# Reading a minibinder's interface with a PAAR domain-containing protein

The target is a PAAR domain-containing protein.

Target sequence: MKDATTGREVARLGDTTDHGGEVIEAAPNLTHQGIAVALDGHLVRCPKCGGDFPIIAASRRTHGGVRVAFIGDQTACGATLQQAA

Starting minibinder: DNNFNAAERREMRRILARLEKTRRIIDRLRRKARREGLSGREQRTLAGFELFYRKLLRDKRELHEEVERRARAAG

Predicted starting complex, target first:
């Protein structure tokens, strides 16, 4: 599942950030390749910043009226979501 | 407000509900801060939710502006 504007994949539970953080919350009723998809406001645990921070999703794609998060979106601590290798 | 169509009203209700949920989290942490202080992790979590609250206010403002543009184009 990709963002039509950027071509980036959706963010999912367990995806990492460039701060070494990890997505710890996602929508249980929306999956991509068997893994729950993250939405705007879902939490990312950030060891660099020492807290749990919501994703700030920028795309217009929604699930149940809430924006879907994509790789490249940032969290409230400034980390950028990246695809796990 | 009077210019909102049904879809826009539903979207506004969602934004308002998310603002309220986020405000409750912020207020709970602020009350704890006054009562007993916050850990470093809690302080940073609070700051993150405050930033998210401001982002939701932008979403609300953008919806209002979108509704106004639609109404003007229709008139």
């Amino acid at each position: 599942m990709k963002d039509a504007t950027t071509g980036r994949e959706v963010a999912r539970l367990g995806d990492t950030t460039d701060h070494g953080g990890e997505v710890i919350e996602a929508a249980p009723n929306l999956t991509h390749q068997g893994i729950a998809v993250a939405l705007d406001g879902h939490l990312v645990r950030c060891p660099k910043c020492g807290g749990d921070f919501p994703i700030i999703a920028a795309s217009r794609r929604t699930h149940g009226g809430v924006r879907v998060a994509f790789i490249g979106d940032q969290t409230a601590c400034g980390a950028t979501l990246q695809q796990a290798a | 407000d009077n210019n909102f169509n049904a879809a826009e009203r539903r979207e506004m209700r969602r934004i308002l509900a998310r603002l309220e949920k986020t405000r409750r989290i912020i207020d709970r942490l602020r009350r704890k801060a006054r009562r007993e202080g916050l850990s470093g992790r809690e302080q940073r979590t609070l700051a993150g939710f405050e930033l998210f609250y401001r982002k939701l206010l932008r979403d609300k403002r953008e919806l209002h502006e979108e509704v106004e543009r639609r109404a003007r184009a229709a008139g």

All structures and changes in binding described here are computed predictions, which only experiments could confirm.

## The second helix, from Phe52 outward

The starting minibinder is the first template, the design against which a variant is compared. The first variant combines p.Phe52Tyr and p.Asp59Glu, and its predicted affinity is far lower. Both positions lie on the binder's second helix, where Phe52 rests against target Asp40, Gly41 and Pro54, and Asp59 forms a salt bridge with target Arg67. Tyrosine adds only a hydroxyl and glutamate only a methylene, yet the variant has no reliable bound arrangement. This pair alone cannot show which addition is responsible.

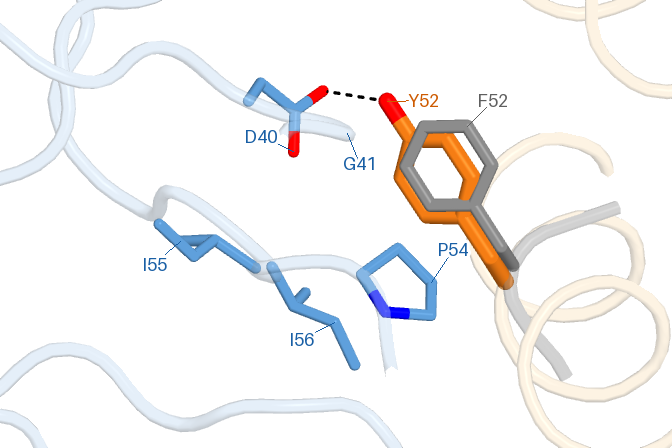
The p.Phe52Tyr mutation beside target Asp40, Gly41 and Pro54, with the old side chain gray, the new one orange and target residues blue. Throughout, dashed lines are the polar contacts of just the one model drawn; the text goes by what most predictions agree on, which may be fewer bonds.

Pairing p.Arg44Phe with p.Phe52Ser also lowers predicted affinity sharply. In the template, binder Arg44 donates a hydrogen bond to the backbone of target Cys49 and lies against target Phe53. A phenylalanine side chain cannot make that bond, while serine at 52 offers little of the surface that covered target Pro54. Either loss could matter, and the new contacts cannot be modelled with confidence.

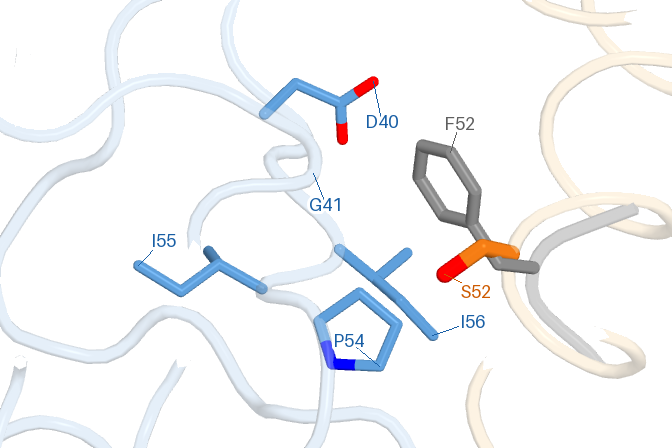
The p.Phe52Ser mutation, laid onto the template's pose, with target Asp40, Gly41 and Pro54.

With p.Arg18Asp and p.Phe52Met, computed affinity is again much lower. Arg18, on the binder's first helix, forms a salt bridge and a backbone hydrogen bond with target Asp40 and touches target Val66. Aspartate would set one negative charge near another, and methionine at 52 trades a flat ring for a flexible chain. Both are plausible liabilities, though the variant's placement is too uncertain to inspect them.

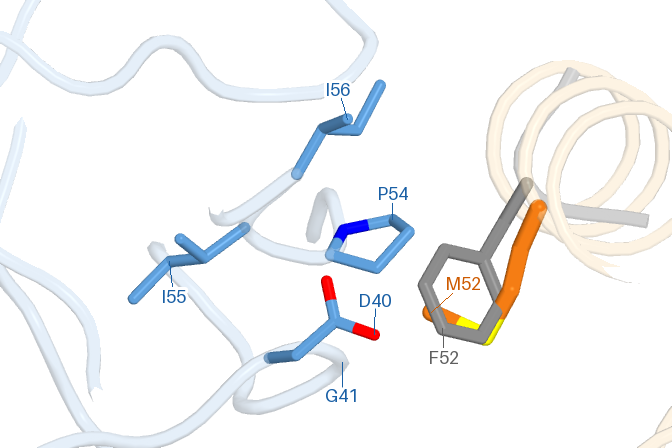
The p.Phe52Met mutation, superposed on the template's pose, near target Asp40, Gly41 and Pro54.

On its own, p.Asp59Glu gives far lower predicted affinity. Binder Asp59 pairs with target Arg67 but also sits near the negatively charged target Asp40. No dependable complex emerges for glutamate, but its extra length may upset this balance of attraction and repulsion. Since this mutation is enough for a large drop, the first variant says little about tyrosine at 52.

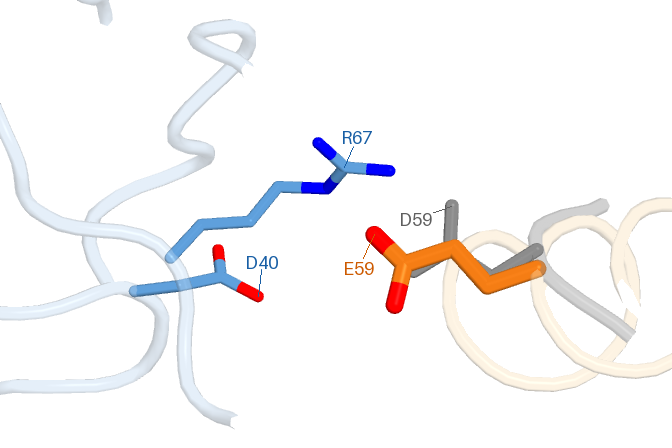
The p.Asp59Glu mutation with target Asp40 and Arg67.

Predicted affinity is lower for p.Leu51Val, though by less than for the preceding variants. Leu51, on the binder's second helix, makes nonpolar contact with target Ile56 and Ala76. Valine is shorter and branches next to the backbone, so it probably reaches this patch less well and is less comfortable in a helix. Its own contacts remain unresolved.

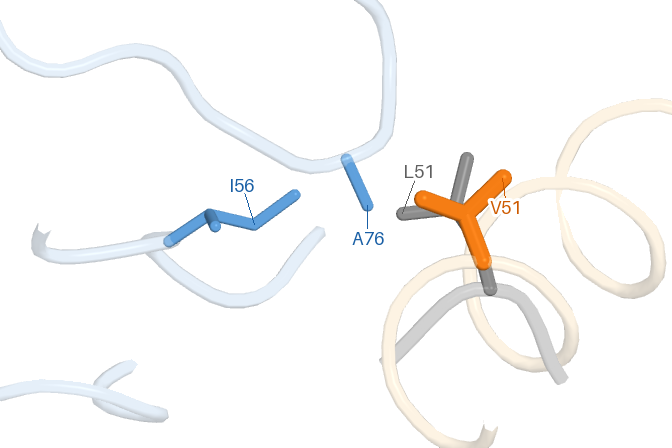
The p.Leu51Val mutation beside target Ile56 and Ala76.

The single mutation p.Phe52Gln makes modelled affinity much lower. A polar amide replaces the ring that lay across target Asp40, Gly41 and Pro54, and the binder no longer takes up a well-defined position. With the change isolated, the likely lesson is that a surface of glycine and proline suits a broad, nonpolar partner.

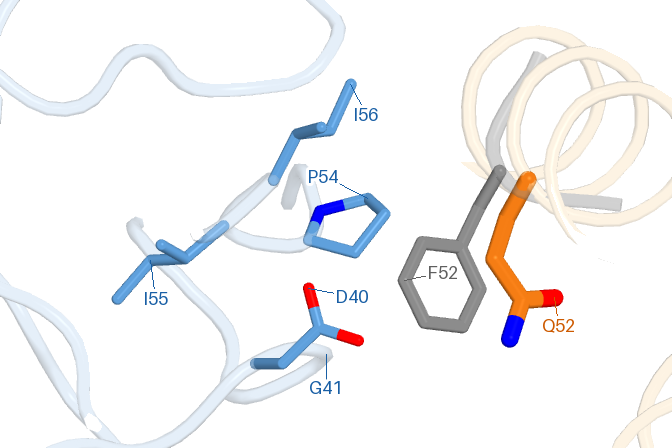
The p.Phe52Gln mutation, overlaid on the template's pose, with target Asp40, Gly41 and Pro54.

For p.Asp59Ser, predicted affinity falls far below the template's. A neutral serine would relieve any repulsion from target Asp40, but it cannot form the salt bridge to target Arg67. Although the resulting structure is uncertain, the outcome suggests that the bridge is worth more than the nearby like charge costs.

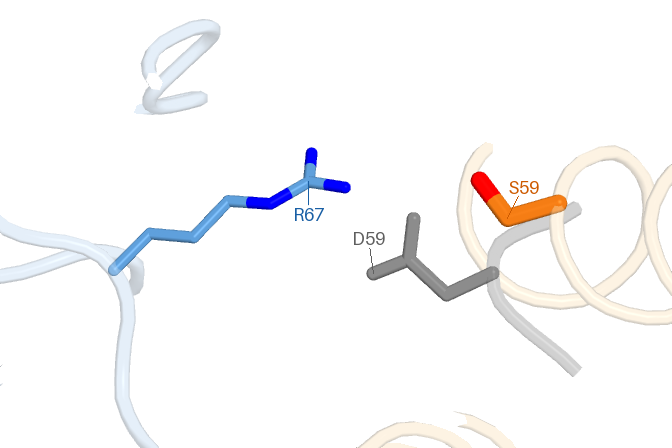
The p.Asp59Ser mutation with target Arg67.

Combining p.Leu51Ile and p.Asp59Lys yields much lower computed affinity. Isoleucine changes the shape presented to target Ile56 and Ala76, while lysine puts a positive charge where the binder faces target Arg67. No trustworthy complex is obtained. The other results at 59 make the charge reversal a reasonable suspect, leaving the effect of isoleucine unknown.

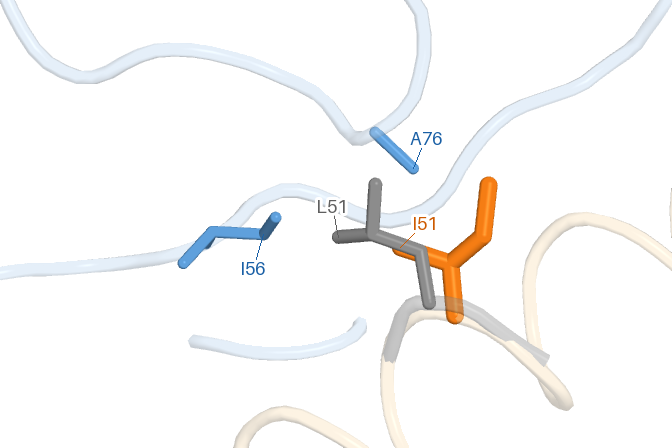
The p.Leu51Ile mutation near target Ile56 and Ala76.

## The surface around target Phe53 and Ala76

Introducing p.Gly48Tyr lowers predicted affinity greatly. Gly48, on the binder's second helix, only grazes target Phe53, Pro54 and Ala76. Such light contact can look like room to fill, but glycine may instead be what lets a helix approach closely. The tyrosine variant cannot be placed reliably, which is consistent with crowding.

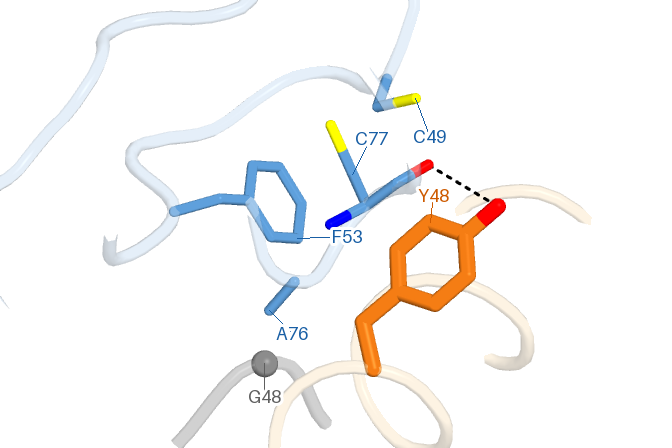
The p.Gly48Tyr mutation among target Cys49, Phe53, Ala76 and Cys77.

The variant carrying p.Arg41Tyr and p.Arg44Leu has far lower modelled affinity. Near the start of the second helix, binder Arg41 leans on target Gly50, and binder Arg44 engages target Cys49 and Phe53. Leucine could supply nonpolar contact but no side-chain hydrogen bond to the target backbone. That loss is a possible cause, though the bound geometry is unclear and the tyrosine may contribute.

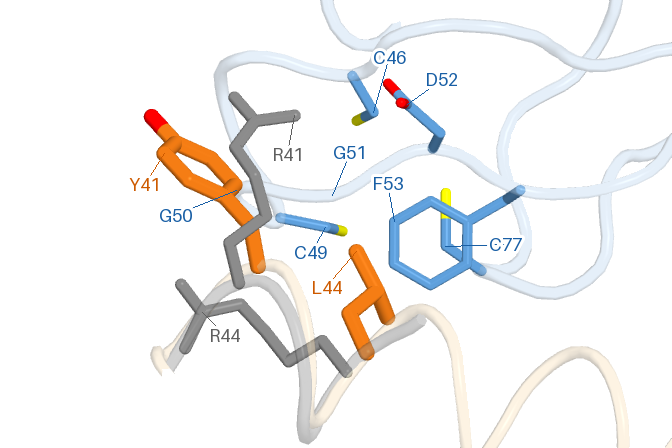
The p.Arg41Tyr and p.Arg44Leu mutations, laid onto the template's pose, with target Cys49, Gly50 and Phe53.

With p.Leu51Phe, expected affinity is much lower. Phenylalanine keeps the nonpolar character that suits target Ile56 and Ala76, but its rigid ring may be too large for the space, and no convincing fit is found. Read alongside valine, it suggests that this site selects for leucine's size and shape as well as its hydrophobicity.

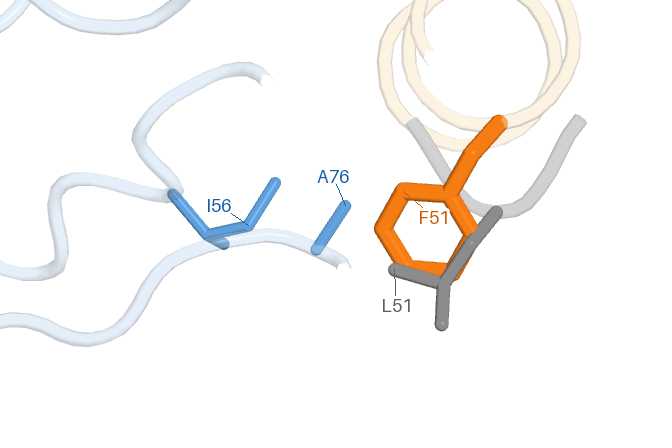
The p.Leu51Phe mutation with target Ile56 and Ala76.

Together, p.Glu20Ala and p.Thr45Val give higher predicted affinity. Binder Thr45, on the second helix, only brushes target Phe53, whereas valine settles against it. Exchanging a hydroxyl for a methyl group keeps the shape and plausibly suits the aromatic ring better. Position 20 makes no lasting target contact with either residue, although alanine could stabilize the first helix. Their contributions are not separated, and both mutations enter the template.

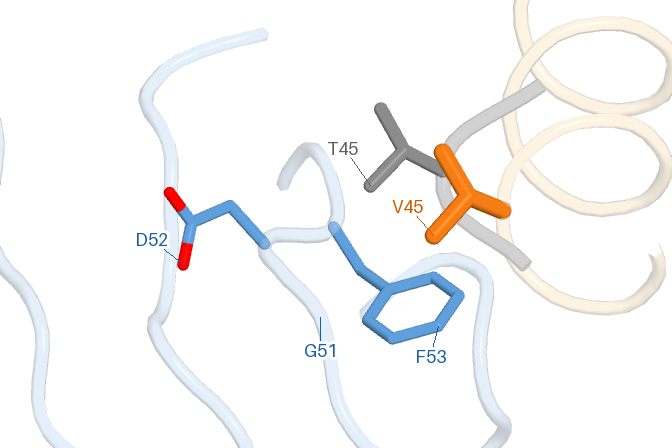
The p.Thr45Val mutation beside target Gly51, Asp52 and Phe53.

Against this updated template, p.Arg18Tyr with p.Val45Phe is far lower in computed affinity. Tyrosine gives up the charge that paired binder Arg18 with target Asp40, and phenylalanine needs much more room than the valine touching target Phe53. Lost attraction, crowding or both could explain the drop, as the modelled complex is too uncertain to distinguish them.

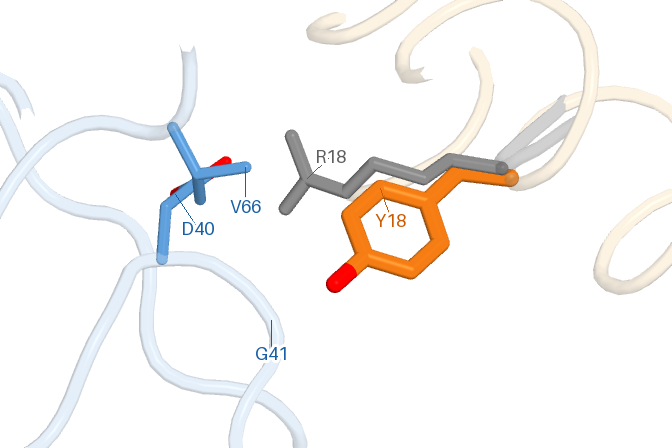
The p.Arg18Tyr mutation, superposed on the template's pose, near target Asp40, Gly41 and Val66.

## Around target Gly50 and the loop from Gly64 to Arg67

The combination of p.Arg10Glu and p.Arg41Ser makes predicted affinity far higher. On the binder's first helix, Arg10 has no steady partner, and glutamate there just skims target Gly64 and Gly65. Binder Ser41 touches target Gly50, as the arginine did. These small contact changes do not explain so large a gain. Reducing the positive charge of an arginine-rich binder may help, but neither mutation can be credited alone. Both are carried into the template.

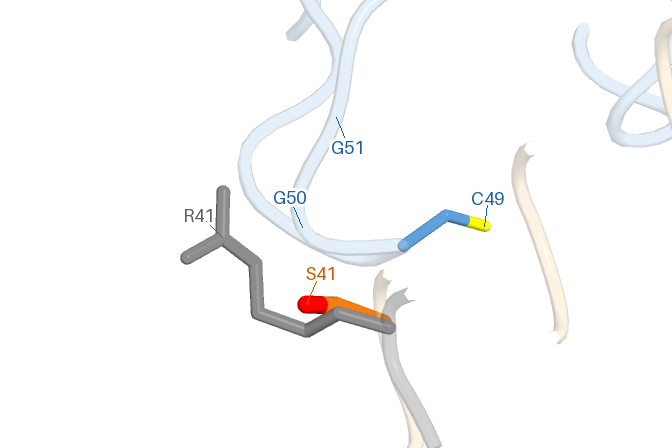
The p.Arg41Ser mutation with target Cys49, Gly50 and Gly51.

After p.Arg14Phe, predicted affinity is about the same. Arg14, on the binder's first helix, contacts target Gly65 and Val66, while phenylalanine lies against target Leu39, Asp40, Val66 and Arg67. Elsewhere, binder Lys21 gains a salt bridge to target Glu25, and binder Val45 and Asp59 gain packing against target Gly51 and Arg67, respectively. In exchange, binder Arg18 loses its bridge to target Asp40 and its contact with Val66, and binder Leu51 leaves target Ala76. Gains and losses appear to cancel, and the template keeps Arg14.

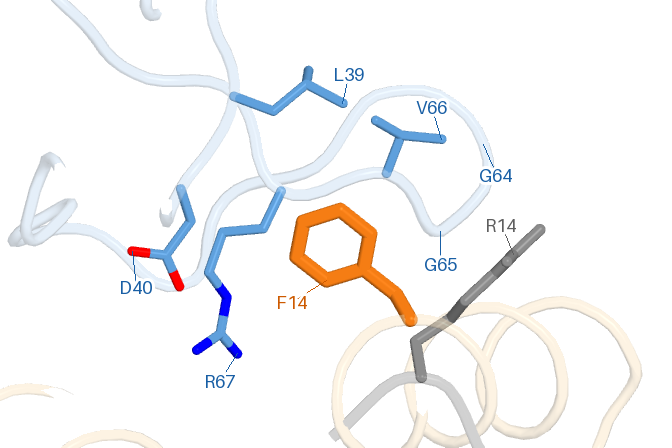
The p.Arg14Phe mutation among target Leu39, Asp40, Gly65, Val66 and Arg67.

Computed affinity is essentially unchanged by p.Ser41Asn. Asparagine meets target Gly50 just as serine does, suggesting that either small polar side chain serves at this end of the second helix. Serine stays in the template.

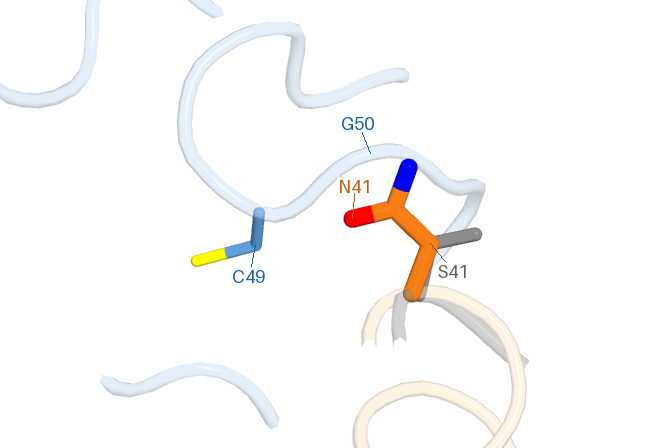
The p.Ser41Asn mutation beside target Cys49 and Gly50.

A variant with p.Val45Met and p.Gly48Tyr has much lower predicted affinity. Both mutations add bulk near target Phe53, where binder Val45 fits closely and Gly48 makes glancing contact, and no clear binding mode results. Tyrosine at 48 caused a large drop by itself in the starting design, so it could account for this one without any penalty from methionine.

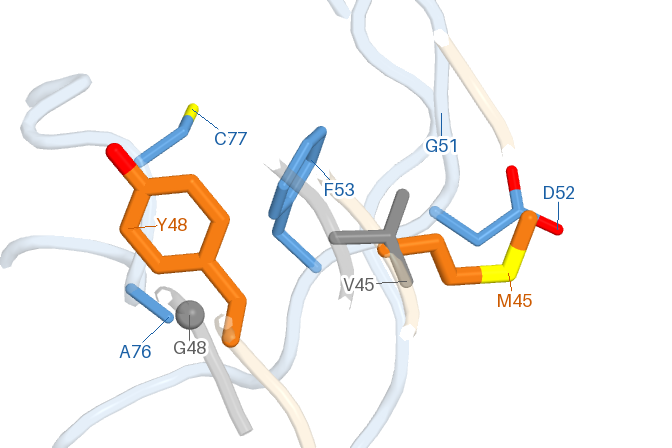
The p.Val45Met and p.Gly48Tyr mutations with target Gly51, Phe53 and Ala76.

Modelled affinity drops steeply with p.Asp59Gln. Glutamine can form hydrogen bonds, but it is longer than aspartate and lacks the charge for a salt bridge with target Arg67. Its contacts cannot be assigned reliably. Taken with glutamate and serine, it implies that this position needs both a negative charge and a short reach.

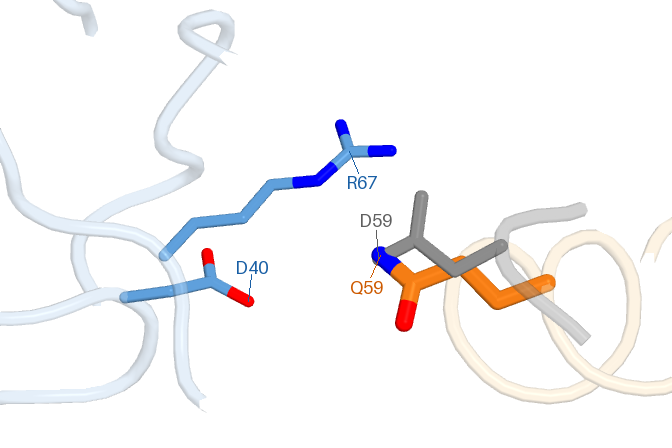
The p.Asp59Gln mutation near target Asp40 and Arg67.

With p.Arg14Ala, predicted affinity is higher. Alanine retains the arginine's contact with target Gly65 and gives up the one with Val66. Meanwhile, binder Glu10 comes to rest against target Gly64 and Gly65, and binder Val45 adds contact with target Gly51. A small, helix-favoring residue may let its neighbors sit closer, without the offsetting losses seen with phenylalanine. This mutation is kept.

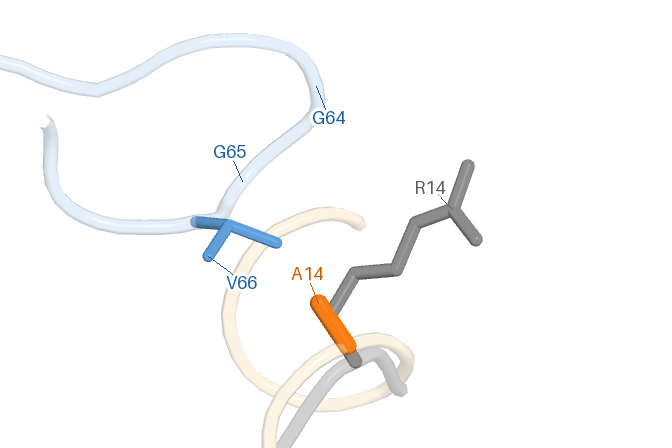
The p.Arg14Ala mutation beside target Gly64, Gly65 and Val66.

## The interface as a whole

The best design in the series carries p.Arg10Glu, p.Arg14Ala, p.Glu20Ala, p.Arg41Ser and p.Thr45Val. Its predicted affinity is far higher than that of the starting minibinder, and its interface is modelled with confidence.

Final sequence: DNNFNAAEREEMRAILARLAKTRRIIDRLRRKARREGLSGSEQRVLAGFELFYRKLLRDKRELHEEVERRARAAG

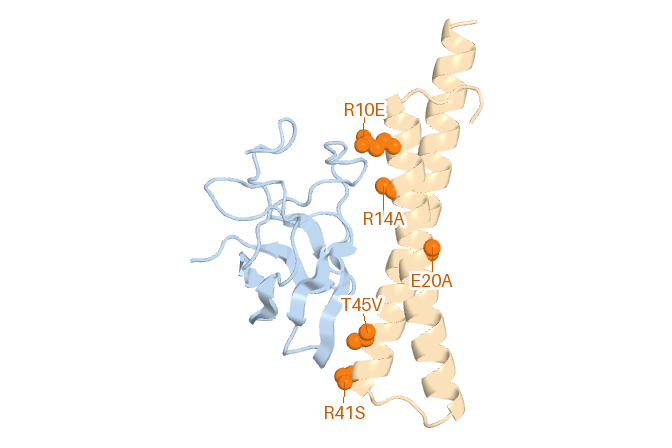
The whole final complex, with the target pale blue, the binder pale orange and the side chains that differ from the start as orange spheres.

The predictions favor a closely fitted nonpolar center on the binder's second helix: Val45 against target Gly51 and Phe53, Leu51 against target Ile56 and Ala76, and Phe52 across target Asp40, Gly41 and Pro54. Glycine is preferred to a bulky ring at 48. Binder Phe49, which is never varied, extends this surface to target Leu43 and Pro54.

Around that center, they favor precisely placed polar groups, most clearly binder Asp59 opposite target Arg67. Binder Arg18, paired with target Asp40, and binder Arg44, bonded to the backbone of target Cys49, also seem worth keeping, although each is changed only alongside another mutation. Binder Lys55, Glu62 and Glu66 form modelled salt bridges with target Asp40, Arg67 and Arg60, respectively, but their importance is untested.

Near the target's glycines, the predictions favor replacing arginine, with alanine at binder position 14 and with glutamate at 10 together with a small polar residue at 41. They argue against a large side chain at 48, a smaller or larger one at 51, a polar replacement for the ring at 52, and altering the length or charge of Asp59.